Researcher: A lone tryptophan sits in the binding site of this target, a CpXC domain-containing protein from Dubosiella newyorkensis.

The target sequence is: MKARMFEIECPSCHETFFLMRDTYYVKGMDPIAEERLLNGSYFMHRCRKCDTIFTIYHPLLFRSPKKFNLIMSKKKQIETLDENEKQFVVNDPKDFIRLFRILVYEADLNVVDRLEKYLSNHGERLVEFESFDQEQGLFWFYVDHRLMAVRTKE

The starting 76-residue minibinder is: WKFEFFIFFFGKFENFLKLKKKIKKDNDDDDDDDFLFKTMKELRKEVKKQKKKLMKNILYNKGGGNFSPWGSSDDD

Folding the sequences together gives this model.
């Protein structure tokens, strides 16, 4: 619940503007923000002057009590708030969204990593983790903007 | 580890691109964050529908680990 003012520059037209953004969330505090994180729009912004859609960066802590803390930071300052909450630190909005989905759907990070590497075929395909279905054991990905399901046999 | 793959290439994102062009064309003064949120929300609704369709294919097919969107010849 800490709102901060951020100065942002459009990478295309170099217009500067200010955004007010919260830098701290607890699960359940802002369902709209959580939906924006899950759908990938949270860090996206459209320049009002030139309509370029680009990614903004700002520090962010998302806390899920008794489960995890997900931190966006250029610095690694990690203080454990609760011993039952695993700490994850990223420095890029794309990685934040990816890890948020992994943690919320409770997918195995190592399995997602291996599947992403396999599906990317040495970087030739664009791969994005979408969700994990625990009941069916299915990992859902976008591969070159097309939906794909993968099942683990473990 | 070993994985069984049910690999389906469904869910063209042409609707997302079409919606993106329409919104850019029709909207001058809308809140930028609200526009992107609504666009991605519509995409997630479509993805959920595609998952239901693909899940029917998964339930009818026993085999995995192929790239056929219509099931595996190894089901037999």
């Amino acid at each position: 619940m800490k709102a901060r003012m951020f100065e942002i520059e459009c990478p295309s037209c170099h217009e500067t503007f200010f955004l007010m953004r919260d830098t701290y969330y607890v699960k359940g505090m802002d369902p709209i923000a959580e939906e924006r994180l899950l759908n990938g729009s949270y860090f996206m912004h459209r320049c009002r002057k030139c309509d370029t859609i680009f990614t903004i960066y700002h520090p962010l802590l998302f806390r899920s009590p008794k489960k995890f803390n997900l931190i966006m930071s250029k610095k690694k300052q990690i203080e454990t708030l609760d011993e039952n909450e695993k700490q994850f630190v990223v420095n890029d909005p794309k990685d934040f969204i990816r890890l948020f989905r992994i943690l919320v759907y409770e997918a195995d990070l190592n399995v997602v990593d291996r599947l992403e590497k396999y599906l990317s075929n040495h970087g030739e395909r664009l791969v994005e983790f979408e969700s994990f279905d625990q009941e069916q054991g299915l990992f859902w990905f976008y591969v070159d903007h097309r939906l794909m399901a993968v099942r683990t046999k473990e | 580890w070993k994985f069984e793959f049910f690999i389906f290439f469904f869910g063209k994102f042409e609707n997302f691109l079409k919606l993106k062009k329409k919104i850019k064309k029709d909207n001058d003064d809308d809140d930028d964050d609200d526009f992107l949120f609504k666009t991605m929300k519509e995409l997630r609704k479509e993805v959920k529908k595609q998952k239901k369709k693909l899940m029917k294919n998964i339930l009818y097919n026993k085999g995995g680990g192929n790239f056929s969107p219509w099931g595996s010849s190894d089901d037999d």

How do they meet?

Modeller: The binder's strand pairs with the target strand around Arg151. Its second helix stretches from target Arg46 and Arg36 across to that tryptophan, Trp140. Every structure and binding effect here is a computed prediction, not a measurement.

Researcher: What does R44N do to affinity?

Modeller: Raises it, by prediction, so this becomes the incumbent, the best design so far. In the binder's second helix, Arg44 touches target Asn39 and hydrogen-bonds to Tyr105. Asparagine keeps only the Asn39 contact, while binder Phe10 settles against target Leu147. The contacts don't clearly explain the gain.

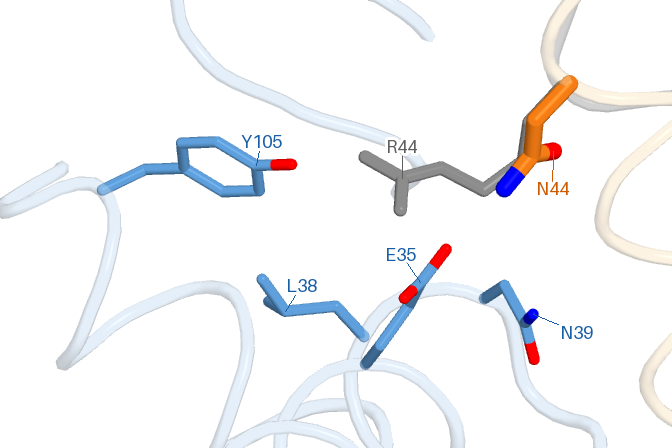
R44N near target Asn39 and Tyr105, with the old side chain gray, the new one orange and target residues blue. Only one of the repeated predictions is pictured each time, with dashes for its possible hydrogen bonds; the text counts only contacts that most of the models share.

Researcher: Does I7A leave the target bound more firmly than the incumbent does?

Modeller: No, about as firmly in the model, and the incumbent stays. Ile7, on the binder's strand, rests against target Met148, which alanine only grazes. That side-chain contact seems dispensable.

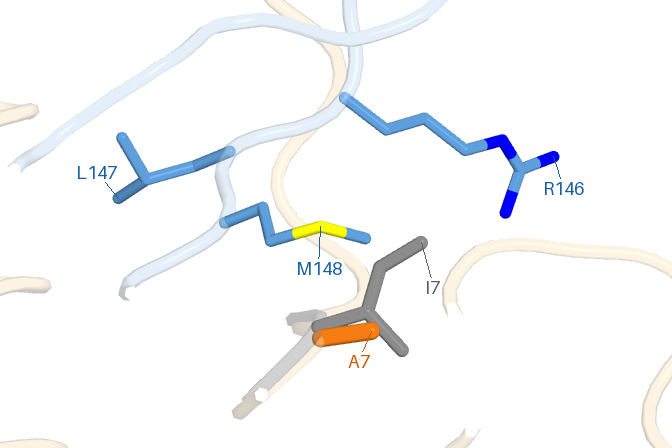
I7A beside target Leu147 and Met148.

Researcher: Does F13I+L54K+L59V favour or disfavour binding?

Modeller: It strongly disfavours predicted binding. Beforehand, Phe13 in the binder's first helix lies against target His145, while its Leu54 and Leu59 skim target Leu147 and Gln136. The variant has no reliable placement, so its contacts can't identify a culprit.

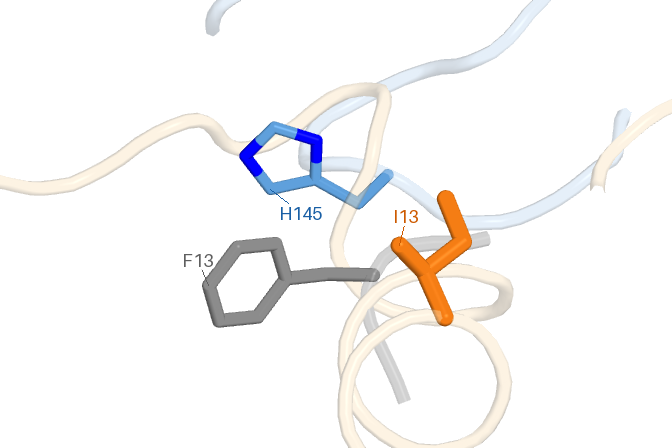
F13I near target His145, with the variant laid onto the earlier pose.

Researcher: F8W+V47R: good idea or bad for binding?

Modeller: Bad; predicted binding drops steeply, and no dependable pose emerges. The binder's strand residue Phe8 nestles among target Trp140, Leu147, Met148 and Ala149, and its helical Val47 sits near Leu147. Either larger side chain might crowd this patch.

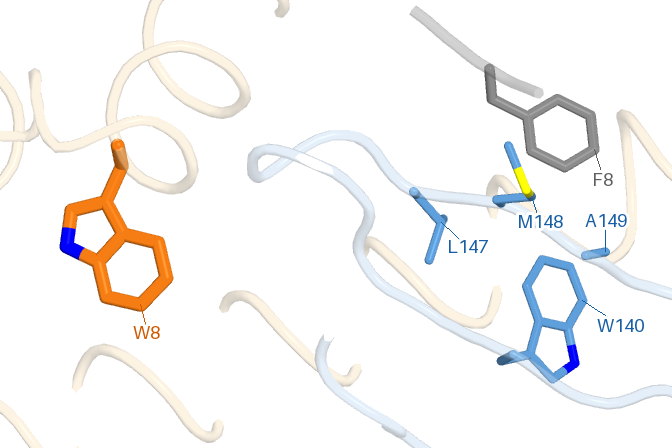
F8W by target Trp140, Leu147 and Met148, with the variant laid onto the earlier pose.

Researcher: Does F10M+D30S+V47L hurt or help?

Modeller: It hurts, the model says. Binder Leu47 reaches target Glu130, Tyr142 and Leu147 better than valine, and Ser30 remains peripheral. But loop residue Met10 lacks Phe10's backbone hydrogen bond to target Leu147, and binder Phe8 loses much of its packing. Those losses may outweigh the gain.

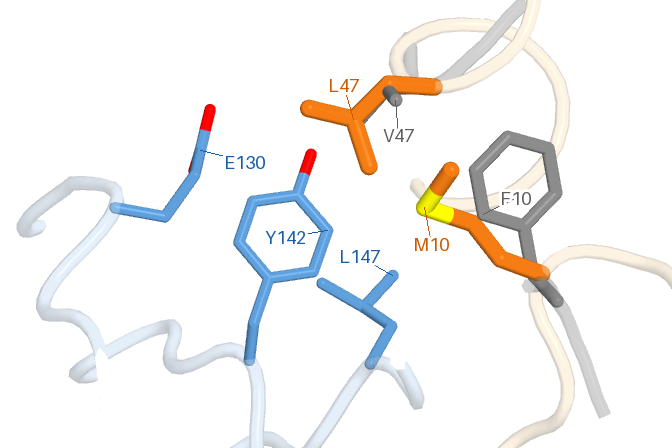
F10M and V47L near target Glu130, Tyr142 and Leu147.

Researcher: How does L36M+L54Y change affinity?

Modeller: Predicted affinity rises, and both swaps enter the incumbent. In the binder's second helix, Met36 keeps leucine's contacts with target Met44, His45 and Ile53, though not Arg46. Tyr54 leans on target Leu147, which leucine hardly reached, and binder Ile58 gains target Leu138 and Trp140. Better coverage of that hydrophobic patch may help, but neither swap is isolated.

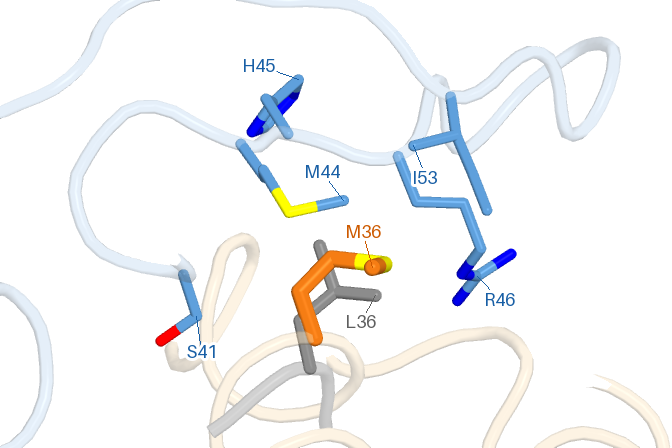
L36M among target Met44, His45, Arg46 and Ile53.

Researcher: Is the target held more firmly with D34P?

Modeller: No, far less firmly, as predicted. Binder Asp34 forms a salt bridge with target Arg36, and proline makes no lasting contact. Binder Asp33 picks up that arginine, so charge may not be the whole explanation. Proline lacks a backbone NH and could distort the second helix.

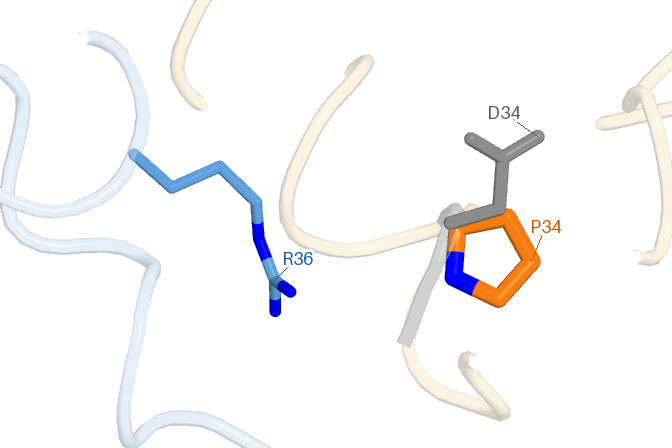
D34P beside target Arg36.

Researcher: Is binding favoured by F13Q+E14M+M36W?

Modeller: It is disfavoured in the model. Binder Gln13 still meets target His145, and position 14 stays off the interface. Binder Trp36 trades target Met44 and His45 for Arg46, and neighbouring salt bridges to target Arg21 and Arg36 disappear. The rigid ring may fit less well than flexible methionine.

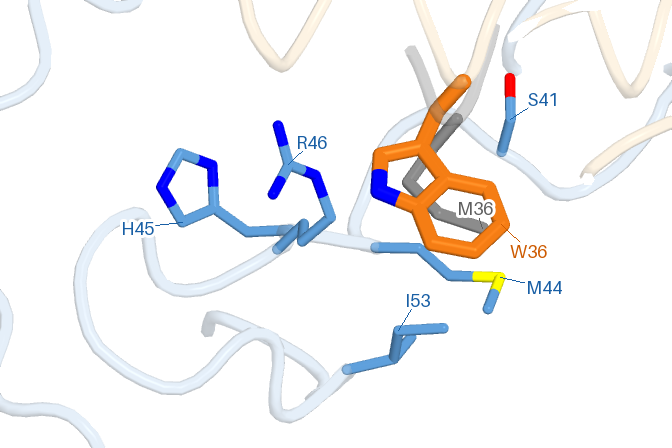
M36W near target Met44, His45, Arg46 and Ile53.

Researcher: Is E4R+F10Y+D33T a good idea?

Modeller: A bad one; computed binding falls sharply. Glu4, on the binder's strand, forms salt bridges with target Arg151 and Lys153, whereas arginine puts positive charge beside that lysine. Binder Tyr10 loses the backbone bond to target Leu147, and Thr33 gives up aspartate's bonds to target Arg21, Arg36 and His45. Any of these could contribute.

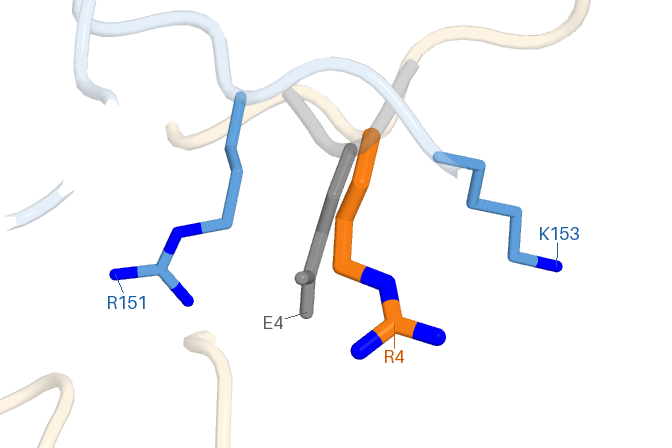
E4R beside target Arg151 and Lys153.

Researcher: Does K2R hurt or help?

Modeller: Neither, by prediction, so the incumbent keeps Lys2. Both versions of this strand residue hydrogen-bond to target Lys153 backbone to backbone, which probably explains the indifference.

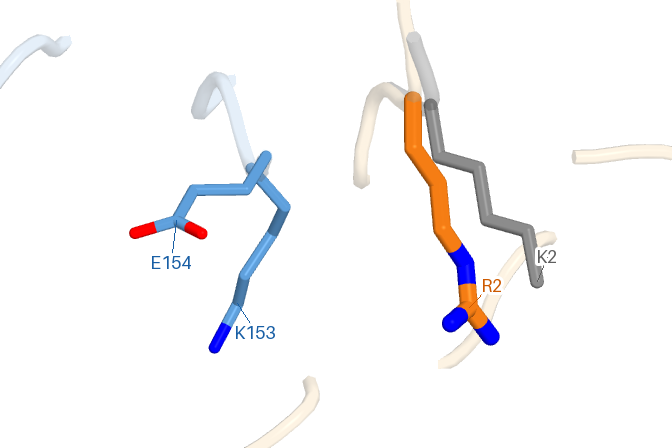
K2R next to target Lys153 and Glu154.

Researcher: What happens to affinity with F3Y+F5Y+D33L?

Modeller: The predicted affinity falls. On the binder's strand, Tyr3 loses target Leu115, and Tyr5 loses Tyr118 and Leu119. Hydroxyl groups may suit that greasy surface poorly. Binder Leu33 also gives up the salt bridge to target Arg21, so the cause is uncertain.

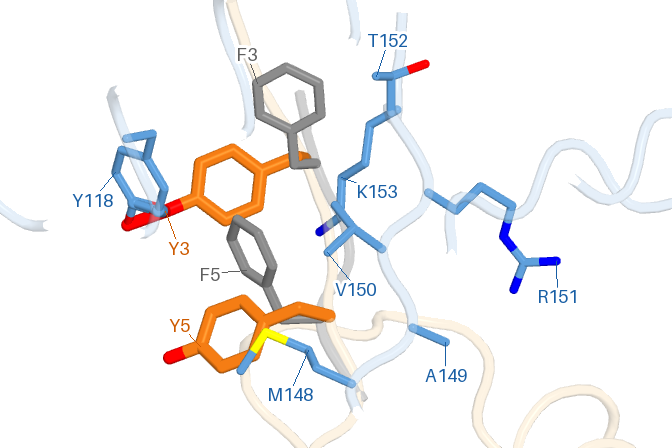
F3Y and F5Y near target Tyr118, Val150 and Thr152.

Researcher: Does K20F+D30I+N44K give a firmer hold?

Modeller: Yes, firmer in the model, and all three carry forward. Phe20, in the binder's first helix, adds target Arg46 to lysine's contact with Ile53, while binder Ile30 just brushes Arg46. Binder Lys44 keeps target Asn39, restores the Tyr105 hydrogen bond and adds a salt bridge to Glu130. The original arginine lacked that bridge, so positive charge alone seems insufficient. The credit can't be divided.

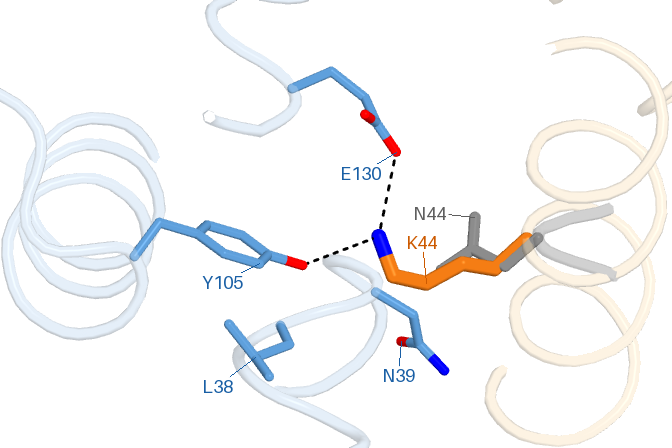
N44K among target Asn39, Tyr105 and Glu130.

Researcher: Does W1M+D33S+G64D favour or disfavour binding?

Modeller: It favours predicted binding and becomes the incumbent. Binder Met1 only skims the target where tryptophan touched Val111 and Thr152, and loop residue Asp64 stays clear. Binder Ser33 exchanges the salt bridge with target Arg21 for a backbone hydrogen bond to Arg36. Its neighbours Asp32 and Asp34 gain bridges to target Arg48 and Arg36, which may account for the rise, though no swap is isolated.

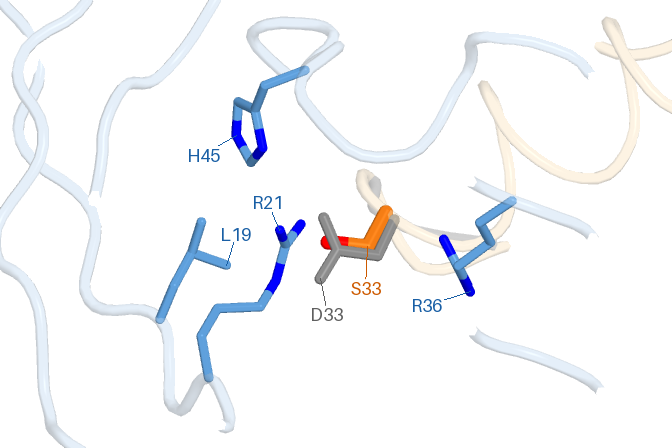
D33S near target Arg21, Arg36 and His45.

Researcher: D74E: good or bad for binding?

Modeller: Neither; predicted binding holds steady, and the incumbent stands. Neither acid makes lasting target contact from the binder's tail.

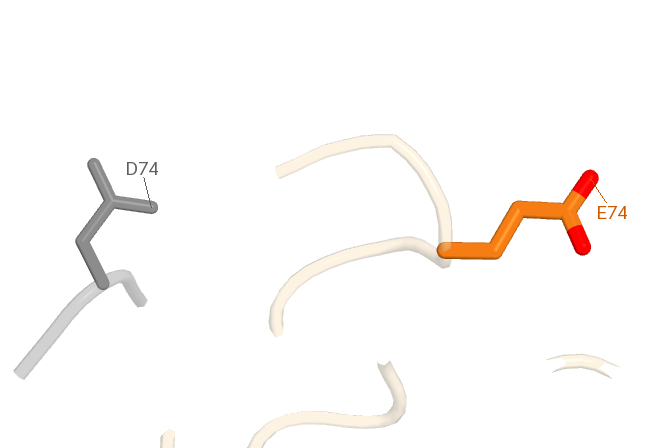
D74E with the old binder laid onto the new pose and no target residue close enough to draw.

Researcher: Does F5I+K62V+D74E hurt or help?

Modeller: It hurts badly, by prediction. Binder Ile5 keeps target Tyr118 and Val150 but misses Leu115 and Leu119, which phenylalanine reaches. Binder Val62 drops a faint contact with target Arg151. Since D74E alone is neutral, suspicion falls on the other two, especially the lost ring.

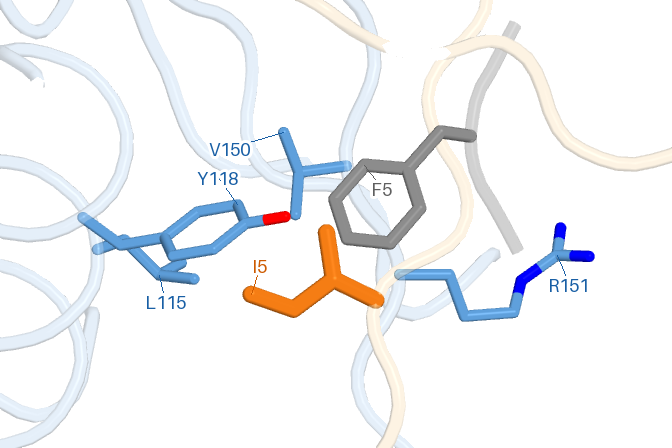
F5I near target Leu115, Tyr118 and Val150, with the old binder laid onto the new pose.

Researcher: What does F6Y+F9N+W70R do to affinity?

Modeller: Reduces it greatly in the model. Binder Asn9 gains a hydrogen bond to target Arg146, but Tyr6 loses phenylalanine's packing and backbone bond with target Ala149. In the binder's tail, Arg70 abandons tryptophan's contacts with target Arg125 and Val143. One polar gain apparently can't offset those losses.

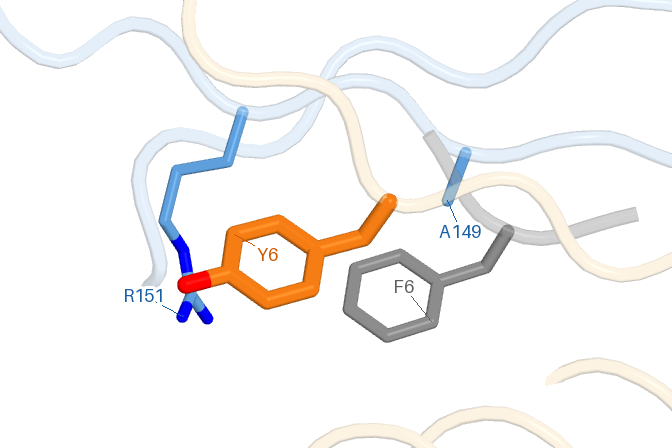
F6Y beside target Ala149 and Arg151.

Researcher: Is the hold firmer with F6Y+F9N+D32S?

Modeller: No, it is predicted to be far weaker. Here binder Tyr6 keeps target Ala149 but loses Arg151, and Asn9 makes no stable contact. Binder Ser32 still touches target Arg46 but cannot replace aspartate's salt bridges to Arg46 and Arg48. Both this step and the previous one contain F6Y+F9N, so that pair may be costly itself.

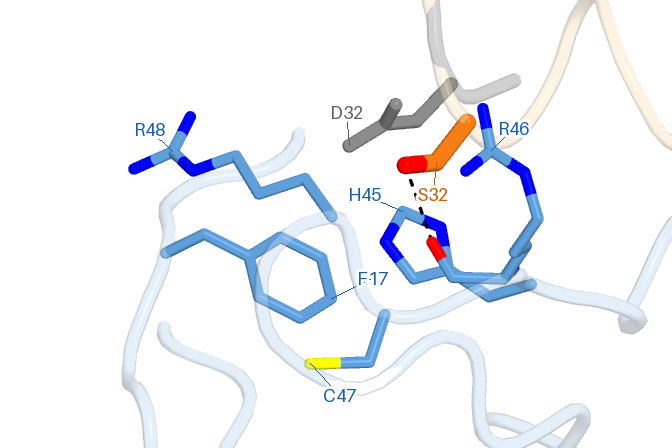
D32S near target His45, Arg46 and Arg48.

Researcher: Does F13K favour binding?

Modeller: It strongly disfavours it, by prediction. Lysine loses binder Phe13's contact with target His145, the pose shifts, and binder Phe3 slips off target Val111 and Val150. The ring probably helps seat the binder, consistent with the setbacks in the steps containing F13I and F13Q.

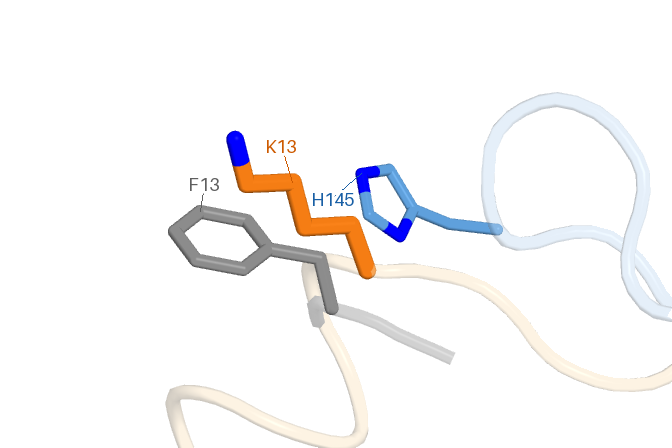
F13K beside target His145.

Researcher: And K2W+M40Q+Y54M, good idea or bad?

Modeller: Bad; modelled binding drops a long way. Binder Trp2 keeps the backbone bond to target Lys153, and Gln40 adds target Met44 to methionine's Asn39 and Ser41. But binder Met54 loses tyrosine's contact with target Leu147, and Lys44 loses its bond to target Tyr105. These losses may matter, though no swap is singled out.

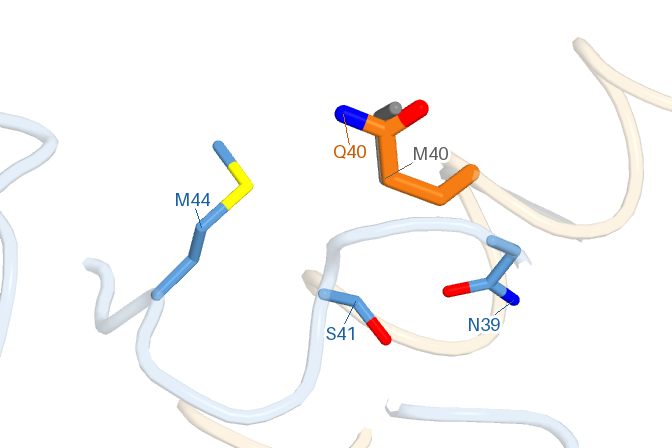
M40Q among target Asn39, Ser41 and Met44.

Researcher: Which design comes out best?

Modeller: The incumbent carrying W1M+K20F+D30I+D33S+L36M+R44K+L54Y+G64D relative to the start. It is predicted to bind far better, with a confidently modelled interface.

Its sequence is: MKFEFFIFFFGKFENFLKLFKKIKKDNDDIDDSDFMFKTMKELKKEVKKQKKKYMKNILYNKGDGNFSPWGSSDDD

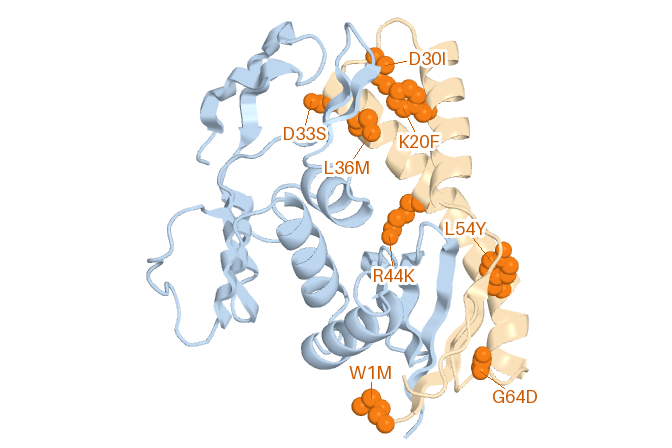
The final complex, with the target pale blue, the binder pale orange and side chains that differ from the start as orange spheres.

Researcher: What does this target want from a binder?

Modeller: The predictions favour a strand and adjoining loop paired with the target backbone from Leu147 to Lys153. Binder Phe3 and Phe5 cover the hydrophobic surface around target Leu115 and Val150, while Phe6, Phe8 and Phe10 line the stretch by Ala149, Trp140 and Leu147. Binder Phe13 belongs against target His145, and Met36 and Tyr54 suit target Ile53 and Leu147.

They also favour matched charges: binder Glu4 by target Arg151 and Lys153, Asp32 by Arg46 and Arg48, Asp34 by Arg36, and Lys44 and Lys51 by Glu130. Binder positions 2, 7 and 74 tolerate the single swaps tried.

The clearest things to avoid are proline at binder position 34 and lysine at 13. On the weaker evidence of combined swaps, the predictions also disfavour positive charge at 4, tryptophan at 8 or 36, and replacing the strand's phenylalanines, even with tyrosine.